The binder covers a largely helical surface of the bacterial twitching motility protein PilT, where exposed hydrophobic side chains lie beside charged ones. It is an antibody Fv, with each chain numbered sequentially. Structures and binding effects are all computational predictions, with no experimental measurement behind them.

Target: MILLDTHTWVWWLTHPEKVSLSAQQTIKQATKEGEVGISAISCWEVAMLVAKGRLGFSVDVEAWVEKALSLGEMKLLELTPQIAIRATRLPGDFHGDPADRFLISTAMTHGIVLVTKDEAIHKYPHCRSIW

Starting binder: VH: QVQLQQSGAELVKPGASVKLSCTPSGFTSTGYVTQWVKQRPEQGLEWIGRILLIDDATKYDPKFQGKATITADTSSNTAYLQLSSLTSEDTAVYYCASETLADIFLGDSLYWGQGTTVTVSS VL: DIEMTQSPSSLGVSVGEKVTMSCKSSQNLLSKYFNLSSLAWYQQKPGQSPKLLIYWASYRASGVPDRFTGTGSGTDFTLTISSVKAEDLAVYYCQQSLNGPRTFGAGTKLELK

The predicted pose of the binder on its target:
Amino acid sequence: MILLDTHTWVWWLTHPEKVSLSAQQTIKQATKEGEVGISAISCWEVAMLVAKGRLGFSVDVEAWVEKALSLGEMKLLELTPQIAIRATRLPGDFHGDPADRFLISTAMTHGIVLVTKDEAIHKYPHCRSIW
Amino acid sequence: QVQLQQSGAELVKPGASVKLSCTPSGFTSTGYVTQWVKQRPEQGLEWIGRILLIDDATKYDPKFQGKATITADTSSNTAYLQLSSLTSEDTAVYYCASETLADIFLGDSLYWGQGTTVTVSS
Amino acid sequence: DIEMTQSPSSLGVSVGEKVTMSCKSSQNLLSKYFNLSSLAWYQQKPGQSPKLLIYWASYRASGVPDRFTGTGSGTDFTLTISSVKAEDLAVYYCQQSLNGPRTFGAGTKLELK
Repeated sequence: MILLDTHTWVWWLTHPEKVSLSAQQTIKQATKEGEVGISAISCWEVAMLVAKGRLGFSVDVEAWVEKALSLGEMKLLELTPQIAIRATRLPGDFHGDPADRFLISTAMTHGIVLVTKDEAIHKYPHCRSIW
Repeated sequence: QVQLQQSGAELVKPGASVKLSCTPSGFTSTGYVTQWVKQRPEQGLEWIGRILLIDDATKYDPKFQGKATITADTSSNTAYLQLSSLTSEDTAVYYCASETLADIFLGDSLYWGQGTTVTVSS
Repeated sequence: DIEMTQSPSSLGVSVGEKVTMSCKSSQNLLSKYFNLSSLAWYQQKPGQSPKLLIYWASYRASGVPDRFTGTGSGTDFTLTISSVKAEDLAVYYCQQSLNGPRTFGAGTKLELK
């Protein structure tokens, strides 16, 4: 199983040319196996981007999220109390925003790779990440 | 405005195969879903299947398994419907319909082609 | 497969009348996360491609007049035209997109008396 960060999730569904060839191949293989995970925090991030006017749909964000998860046969990974607390206790130094910490905590708790373009996450030695 | 251009009418003999095309114009984004729908003369709509253009993942109605093959060419964003072992039951209008998540939600941005008439006659 | 049953099969109307038509599914159409009913309504005029009217049971597609109203949830759905115009003469189809094949109902034909 792999975990997509929020930007990768949106790009994969809407502008896949913005996803690296290596990440595309990984996502395609995981899709065939039903092993693409999306964090519940990414649903929050999409909704926040819509609320801020940074992302726009002609329909409500709930309908967009519902379709996006079903279309790609993606698995929603919940933000459990364990994941939420671990996000405050990440080993080493990571100075990313709260959403990045939740994504890292989710990936580390499930023992899975995070697909992301974010260089700060790639420099973080305790989370496996690809791009 | 987005438009879907379908290939021209087909007059074919029983037992033959035909390959229909559906090409979008007015947009260049990938990641679209393309569906195919059959309508026999004076009858209702039948969903055949769909393809995700990004990874070529397909789903079919079981009634069309073995009859229909949906493919795509990502370089042109063209979707194809191949129908094999044609019989008189395959005489119909075949529609493609496409949608994207980028600009408009599913159902609100569903664009239909003009339809392709396939006539199977001996 | 989810079966979609539409009634009536045809309906005679006069311009200005209020009309209703029914669509029933063999299974609950509520979506997994937000309980949205995965049901669409299409209009098809003679010789034309289908046109989306309603999605998620009750949301009007862009450019659809407000005389068209979708209602219902779960298994029972209704399309209402508050005041029929001559341009509304068509066949109306419902379609579910919750699971498996995205099945259509058999249609309701709206025609003048």

Binder residues are marked VH or VL, and unmarked residues belong to PilT. At the start, VH reaches the hydrophobic patch around Leu13, Trp64 and Leu71, while the first CDR of VL gathers around Glu66.

## Mutant 1

The changes are VH Thr30Asn + VH Leu101Ser + VL Phe34Tyr + VL Leu36Pro. VH Thr30 grazes Thr14 and Pro16, and VH Leu101 nestles among Leu13, Trp64, Lys67, Ala68 and Leu71. VL Phe34 lies against Glu62, Val65 and Glu66, and VL Leu36 against Ala63.

The predicted verdict is strongly detrimental. No reliable binding arrangement emerges, so the cause is uncertain, but serine is probably too small and polar for the leucine's hydrophobic surroundings.

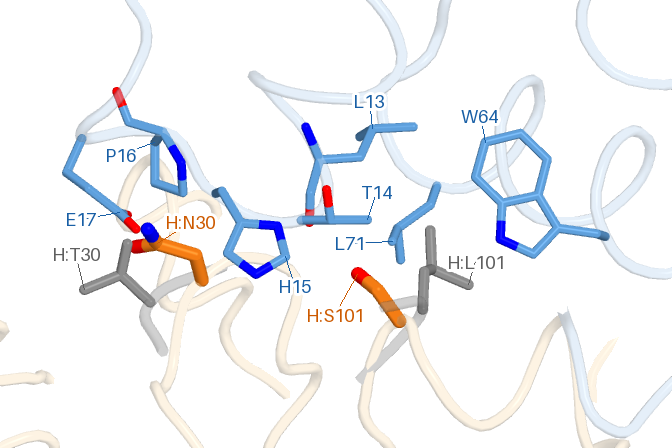
VH Leu101Ser and VH Thr30Asn on the earlier pose near Leu13, Thr14 and Trp64, with old side chains gray, new ones orange and target residues blue. Throughout, dashed lines are the polar contacts of just the one model drawn; only those that persist from model to model count as bonds in the text.

## Mutant 2

Next is VH Gly31Glu + VH Leu101Phe + VL Phe34Ile. The glycine has no stable contact, the leucine fills the hydrophobic patch, and the phenylalanine rests by Val65 and Glu66.

Assuming the binder acquires these changes, the complex is expected to be far less stable. Its geometry is uncertain. Both contacting positions stay hydrophobic, so their shape may matter, although the added charge could also be responsible.

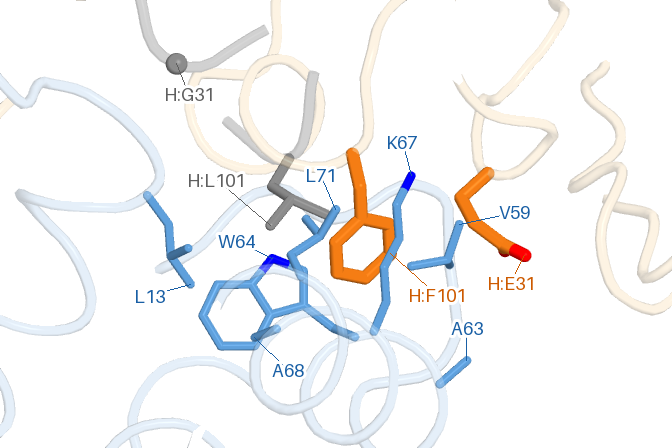
VH Leu101Phe and VH Gly31Glu, with Leu13, Trp64, Lys67 and Leu71.

## Mutant 3

VH Leu106Gln replaces a CDR-H3 residue with no lasting target contact.

When it is introduced into the running best, predicted binding is essentially unchanged, and the change is not kept. The glutamine only brushes Ser58, probably contributing little, while VH Leu101 loses its packing on Trp64.

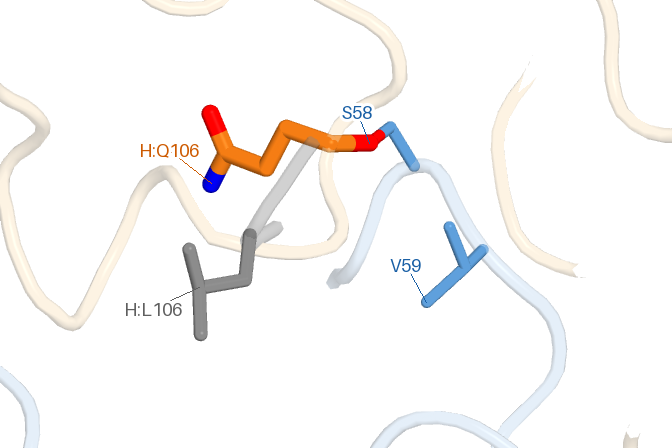
VH Leu106Gln near Ser58 and Val59, with the old binder laid onto the new pose.

## Mutant 4

VH Thr34Met alters a CDR-H1 residue that stays clear of the target.

Following this change, predicted binding is enhanced, and the mutant becomes the running best. Methionine does not reach PilT either, so direct contacts cannot explain the gain. An unfavorable approach between VL Arg102 and Lys67, both positive, disappears, which may reflect an indirect adjustment.

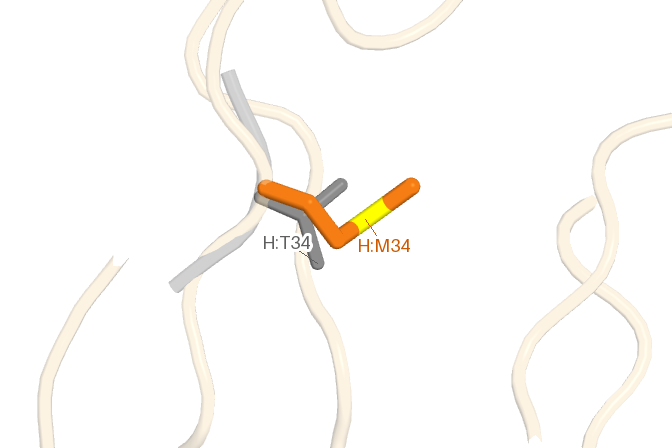
VH Thr34Met, with no target residue close enough to draw.

## Mutant 5

This mutant carries VH Lys59Leu + VH Ala102His + VL Ser31Tyr + VL Tyr59Arg. VH Lys59 forms a salt bridge with Glu73, and VH Ala102 lightly touches Thr14. VL Ser31 hydrogen-bonds to Glu66, and VL Tyr59 leans on Asp60.

The computed effect is severely detrimental. The binder shifts, and neither new VH residue holds a contact. VL Tyr31 packs against Glu66 and Ser70 without the hydrogen bond, while VL Arg59 pairs with Asp60. That salt bridge apparently cannot offset the lost polar contacts and reduced packing on Trp64 and Leu71.

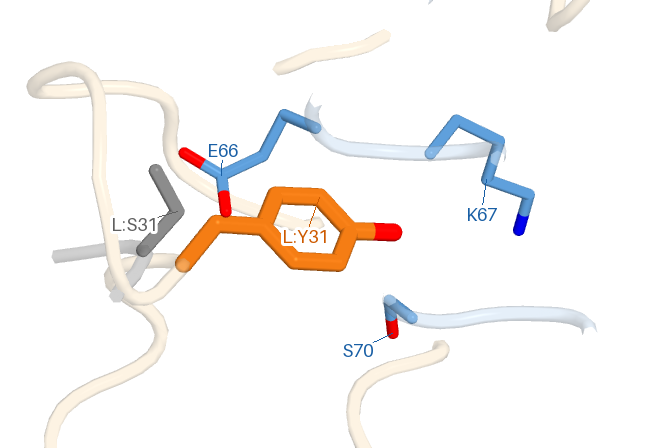
VL Ser31Tyr beside Glu66, Lys67 and Ser70.

## Mutant 6

Here the changes are VH Gly31Ser + VH Asp55Ala + VH Ala57Val + VH Leu106Val. Only the aspartate touches PilT, skimming Lys28 and Thr31.

With these changes, the complex is predicted to be more stable, making this the running best. VH Ser31 hydrogen-bonds to the backbone of Trp12 and Leu13. VH Ala55 packs against Lys28 and Thr31, VH Val57 against Thr31 and Lys32, and VH Val106 against Trp64 and Lys67. The binder repositions, pairing VH Arg50 with Glu73. Compact side chains plausibly allow a closer fit, though no single change can be credited.

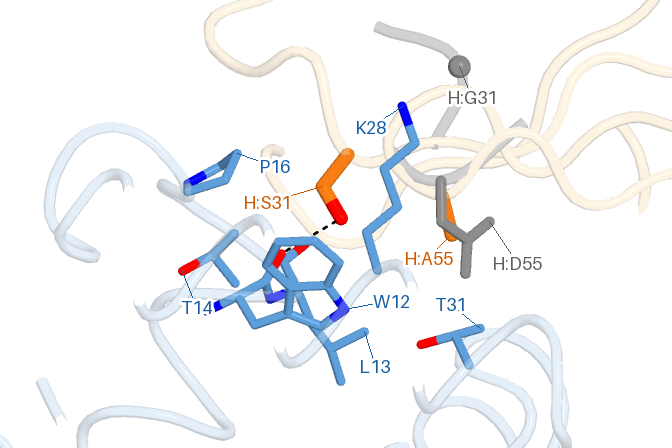
VH Gly31Ser and VH Asp55Ala near Trp12, Leu13, Lys28 and Thr31, with the old binder laid onto the new pose.

## Mutant 7

Consider VH Arg50Tyr + VH Ile54Leu + VL Ser31Asp + VL Tyr33Phe. The arginine pairs with Glu73, and the isoleucine covers Trp12 and Pro16. The serine hydrogen-bonds to Glu66, while the tyrosine lies against Glu66, Leu69 and Leu76.

When these enter the running best, modelled binding is greatly weakened. No dependable pose is found. Removing the positive partner of Glu73 and placing a negative charge beside Glu66 are both plausible causes.

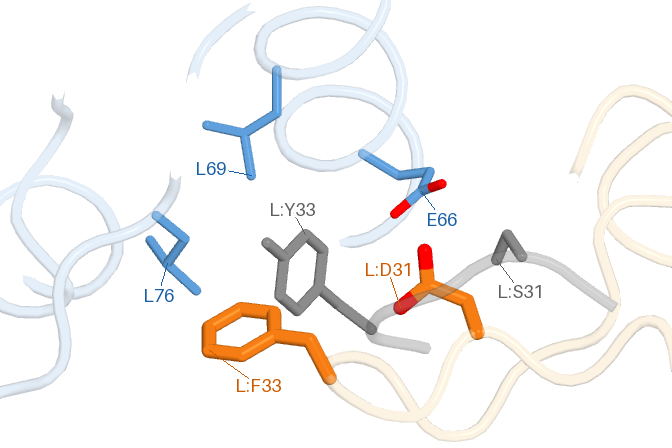
VL Tyr33Phe and VL Ser31Asp, with Glu66, Leu69 and Leu76.

## Mutant 8

The changes are VH Ser29Thr + VH Leu52Phe + VH Ile104Gln. The serine hydrogen-bonds to the Thr14 backbone, the leucine grazes Thr31, Leu71 and Gly72, and the isoleucine's backbone bonds to Ser58.

Following these changes, computed binding is enhanced, and all are carried forward. VH Thr29 hydrogen-bonds to Glu17, VH Phe52 settles on Thr31 and Gly72, and VH Gln104 loses contact. VL Trp56 also gains packing on Glu66 and Lys67. The aromatic ring may fill space left open by glycine's lack of a side chain, but its contribution is not isolated.

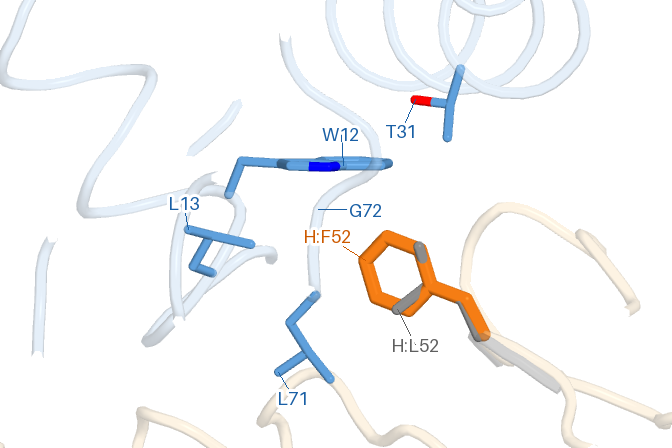
VH Leu52Phe among Thr31, Leu71 and Gly72.

## Mutant 9

VH Leu101Tyr + VL Phe34Lys + VL Leu36Phe replaces the residues covering the hydrophobic patch, the Glu62 to Glu66 stretch and Ala63, respectively.

The prediction is detrimental. VH Tyr101 retains Lys67 and Leu71 but loses Leu13, Trp64 and Ala68. VL Lys34 scarcely reaches Glu66, although VL Phe36 extends its packing to Glu66 and Lys67. Lost hydrophobic contact probably outweighs the gains, and lysine forms no salt bridge despite the nearby glutamates.

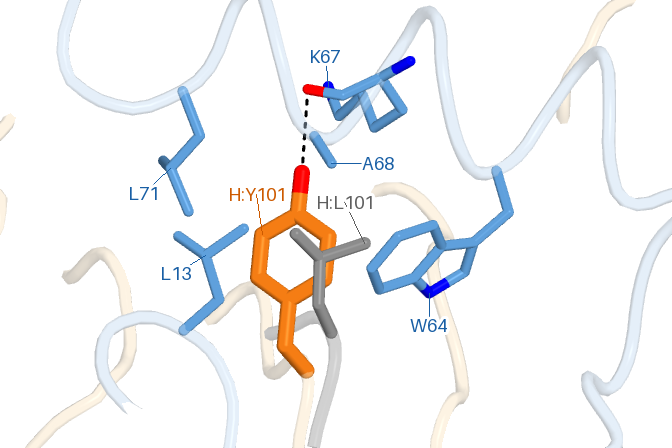
VH Leu101Tyr, with Leu13, Trp64, Lys67, Ala68 and Leu71.

## Mutant 10

VH Thr30Asn now comes alone, at a residue that skims Thr14 and Pro16.

If the binder acquires it, the complex is expected to be about as stable as before, and it is not retained. Asparagine still brushes Pro16. This peripheral position seems tolerant, suggesting that the other changes drove the result of mutant 1.

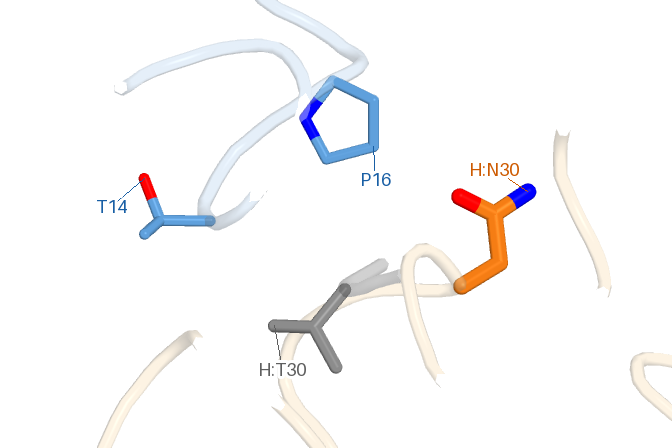
VH Thr30Asn beside Thr14 and Pro16.

## Mutant 11

VL Lys32Gln changes a residue whose backbone hydrogen-bonds to Glu66.

Introduced into the running best, it leaves predicted binding much the same and is not adopted. Glutamine makes the same bond, which presumably explains why the positive charge is dispensable.

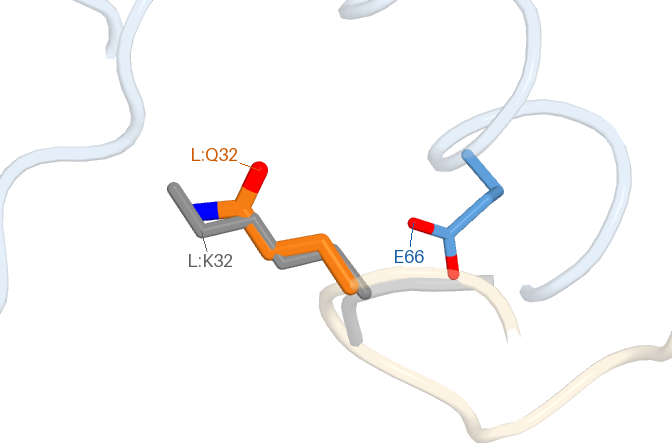
VL Lys32Gln beside Glu66.

## Mutant 12

This mutant combines VH Thr29Val + VH Ala55Arg + VH Phe105Leu + VL Phe34Ile. The threonine bonds to Glu17, and the alanine sits against Thr31. VH Phe105 grazes Ser58, and VL Phe34 covers Glu62, Val65 and Glu66.

Following these changes, predicted binding is sharply reduced, with no trustworthy pose. Valine lacks the hydroxyl that Glu17 accepts, and arginine may crowd a site near Lys28 and Lys32. VL Phe34Ile also appeared in mutant 2, making it a suspect, though never tested alone.

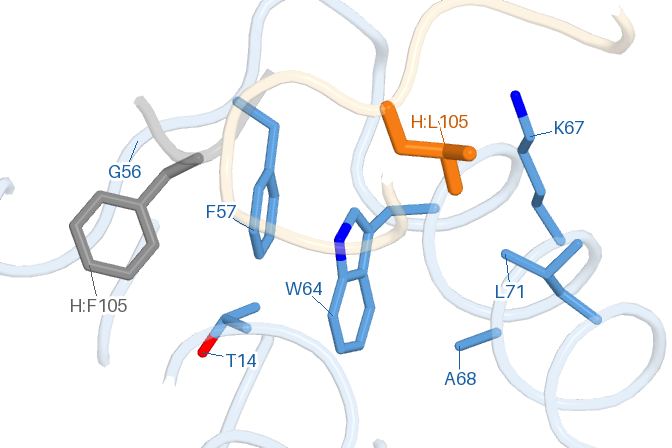
VH Phe105Leu on the earlier pose, with Phe57, Trp64 and Lys67.

## Mutant 13

The changes are VH Asp108Asn + VL Tyr33Glu + VL Asn35Arg. The aspartate lightly touches Lys67 and the asparagine Glu66. The tyrosine packs on Glu66, Leu69 and Leu76, with a backbone bond to Glu66.

The modelled verdict is strongly detrimental. VL Glu33 merely brushes Leu76, and the other new residues make no steady contact. VL Ser31 and VL Lys32 also lose their bonds to Glu66. Glutamate likely suits neither the leucines nor the neighboring negative charge, displacing the loop.

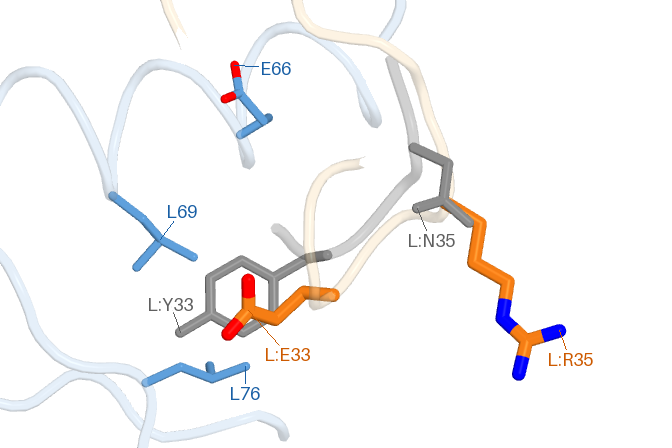
VL Tyr33Glu and VL Asn35Arg, with Glu66, Leu69 and Leu76.

## Mutant 14

In VH Ala55Ser + VH Asp56Gly + VH Phe105Ser, the alanine packs on Thr31, the aspartate skims Lys28 and Lys32, and the phenylalanine brushes Ser58.

Assuming these changes, the complex is predicted to be less stable. The serines keep their predecessors' contacts, while the glycine has none. The contacts explain little, though weaker attraction to the lysines or a more flexible loop could contribute.

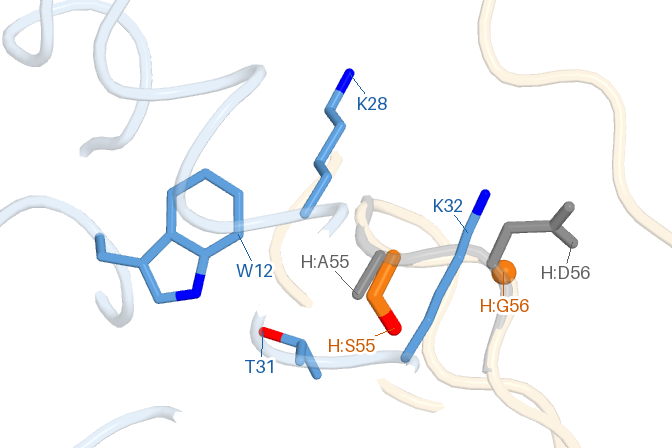
VH Ala55Ser and VH Asp56Gly near Lys28, Thr31 and Lys32.

## What the target asks of a binder

The best design is mutant 8, which includes the changes of mutants 4 and 6 and is predicted to bind far better than the start.

Final binder: VH: QVQLQQSGAELVKPGASVKLSCTPSGFTTTSYVMQWVKQRPEQGLEWIGRIFLIADVTKYDPKFQGKATITADTSSNTAYLQLSSLTSEDTAVYYCASETLADQFVGDSLYWGQGTTVTVSS VL: DIEMTQSPSSLGVSVGEKVTMSCKSSQNLLSKYFNLSSLAWYQQKPGQSPKLLIYWASYRASGVPDRFTGTGSGTDFTLTISSVKAEDLAVYYCQQSLNGPRTFGAGTKLELK

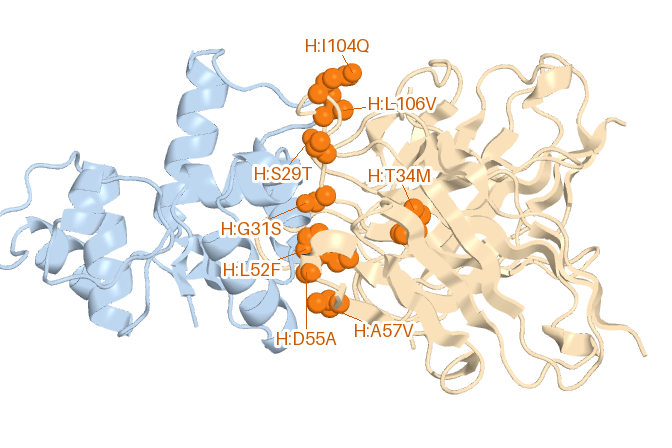
The final complex, with PilT pale blue, the binder pale orange and side chains that differ from the start as orange spheres.

The predictions favor a leucine at VH 101 for the patch around Leu13, Trp64 and Leu71, and aromatic rings at VL 33 and VL 34 for Leu69, Leu76 and Val65. Glu66 is served by the hydroxyl of VL Ser31 and the adjoining loop backbone. Glu73 is matched by positive VH Arg50 and VH Lys59, and Lys67 by negative VH Glu99.

The favored design also has small hydroxyl side chains at VH 29 and VH 31, phenylalanine at VH 52, compact hydrophobic residues at VH 54, VH 55 and VH 57, and methionine away from the interface at VH 34.

The predictions discourage negative charge beside Glu66, removing the partners of Glu73, and reshaping VH Leu101 or VL Phe34. Because those changes always came in combination, the evidence against each one is indirect.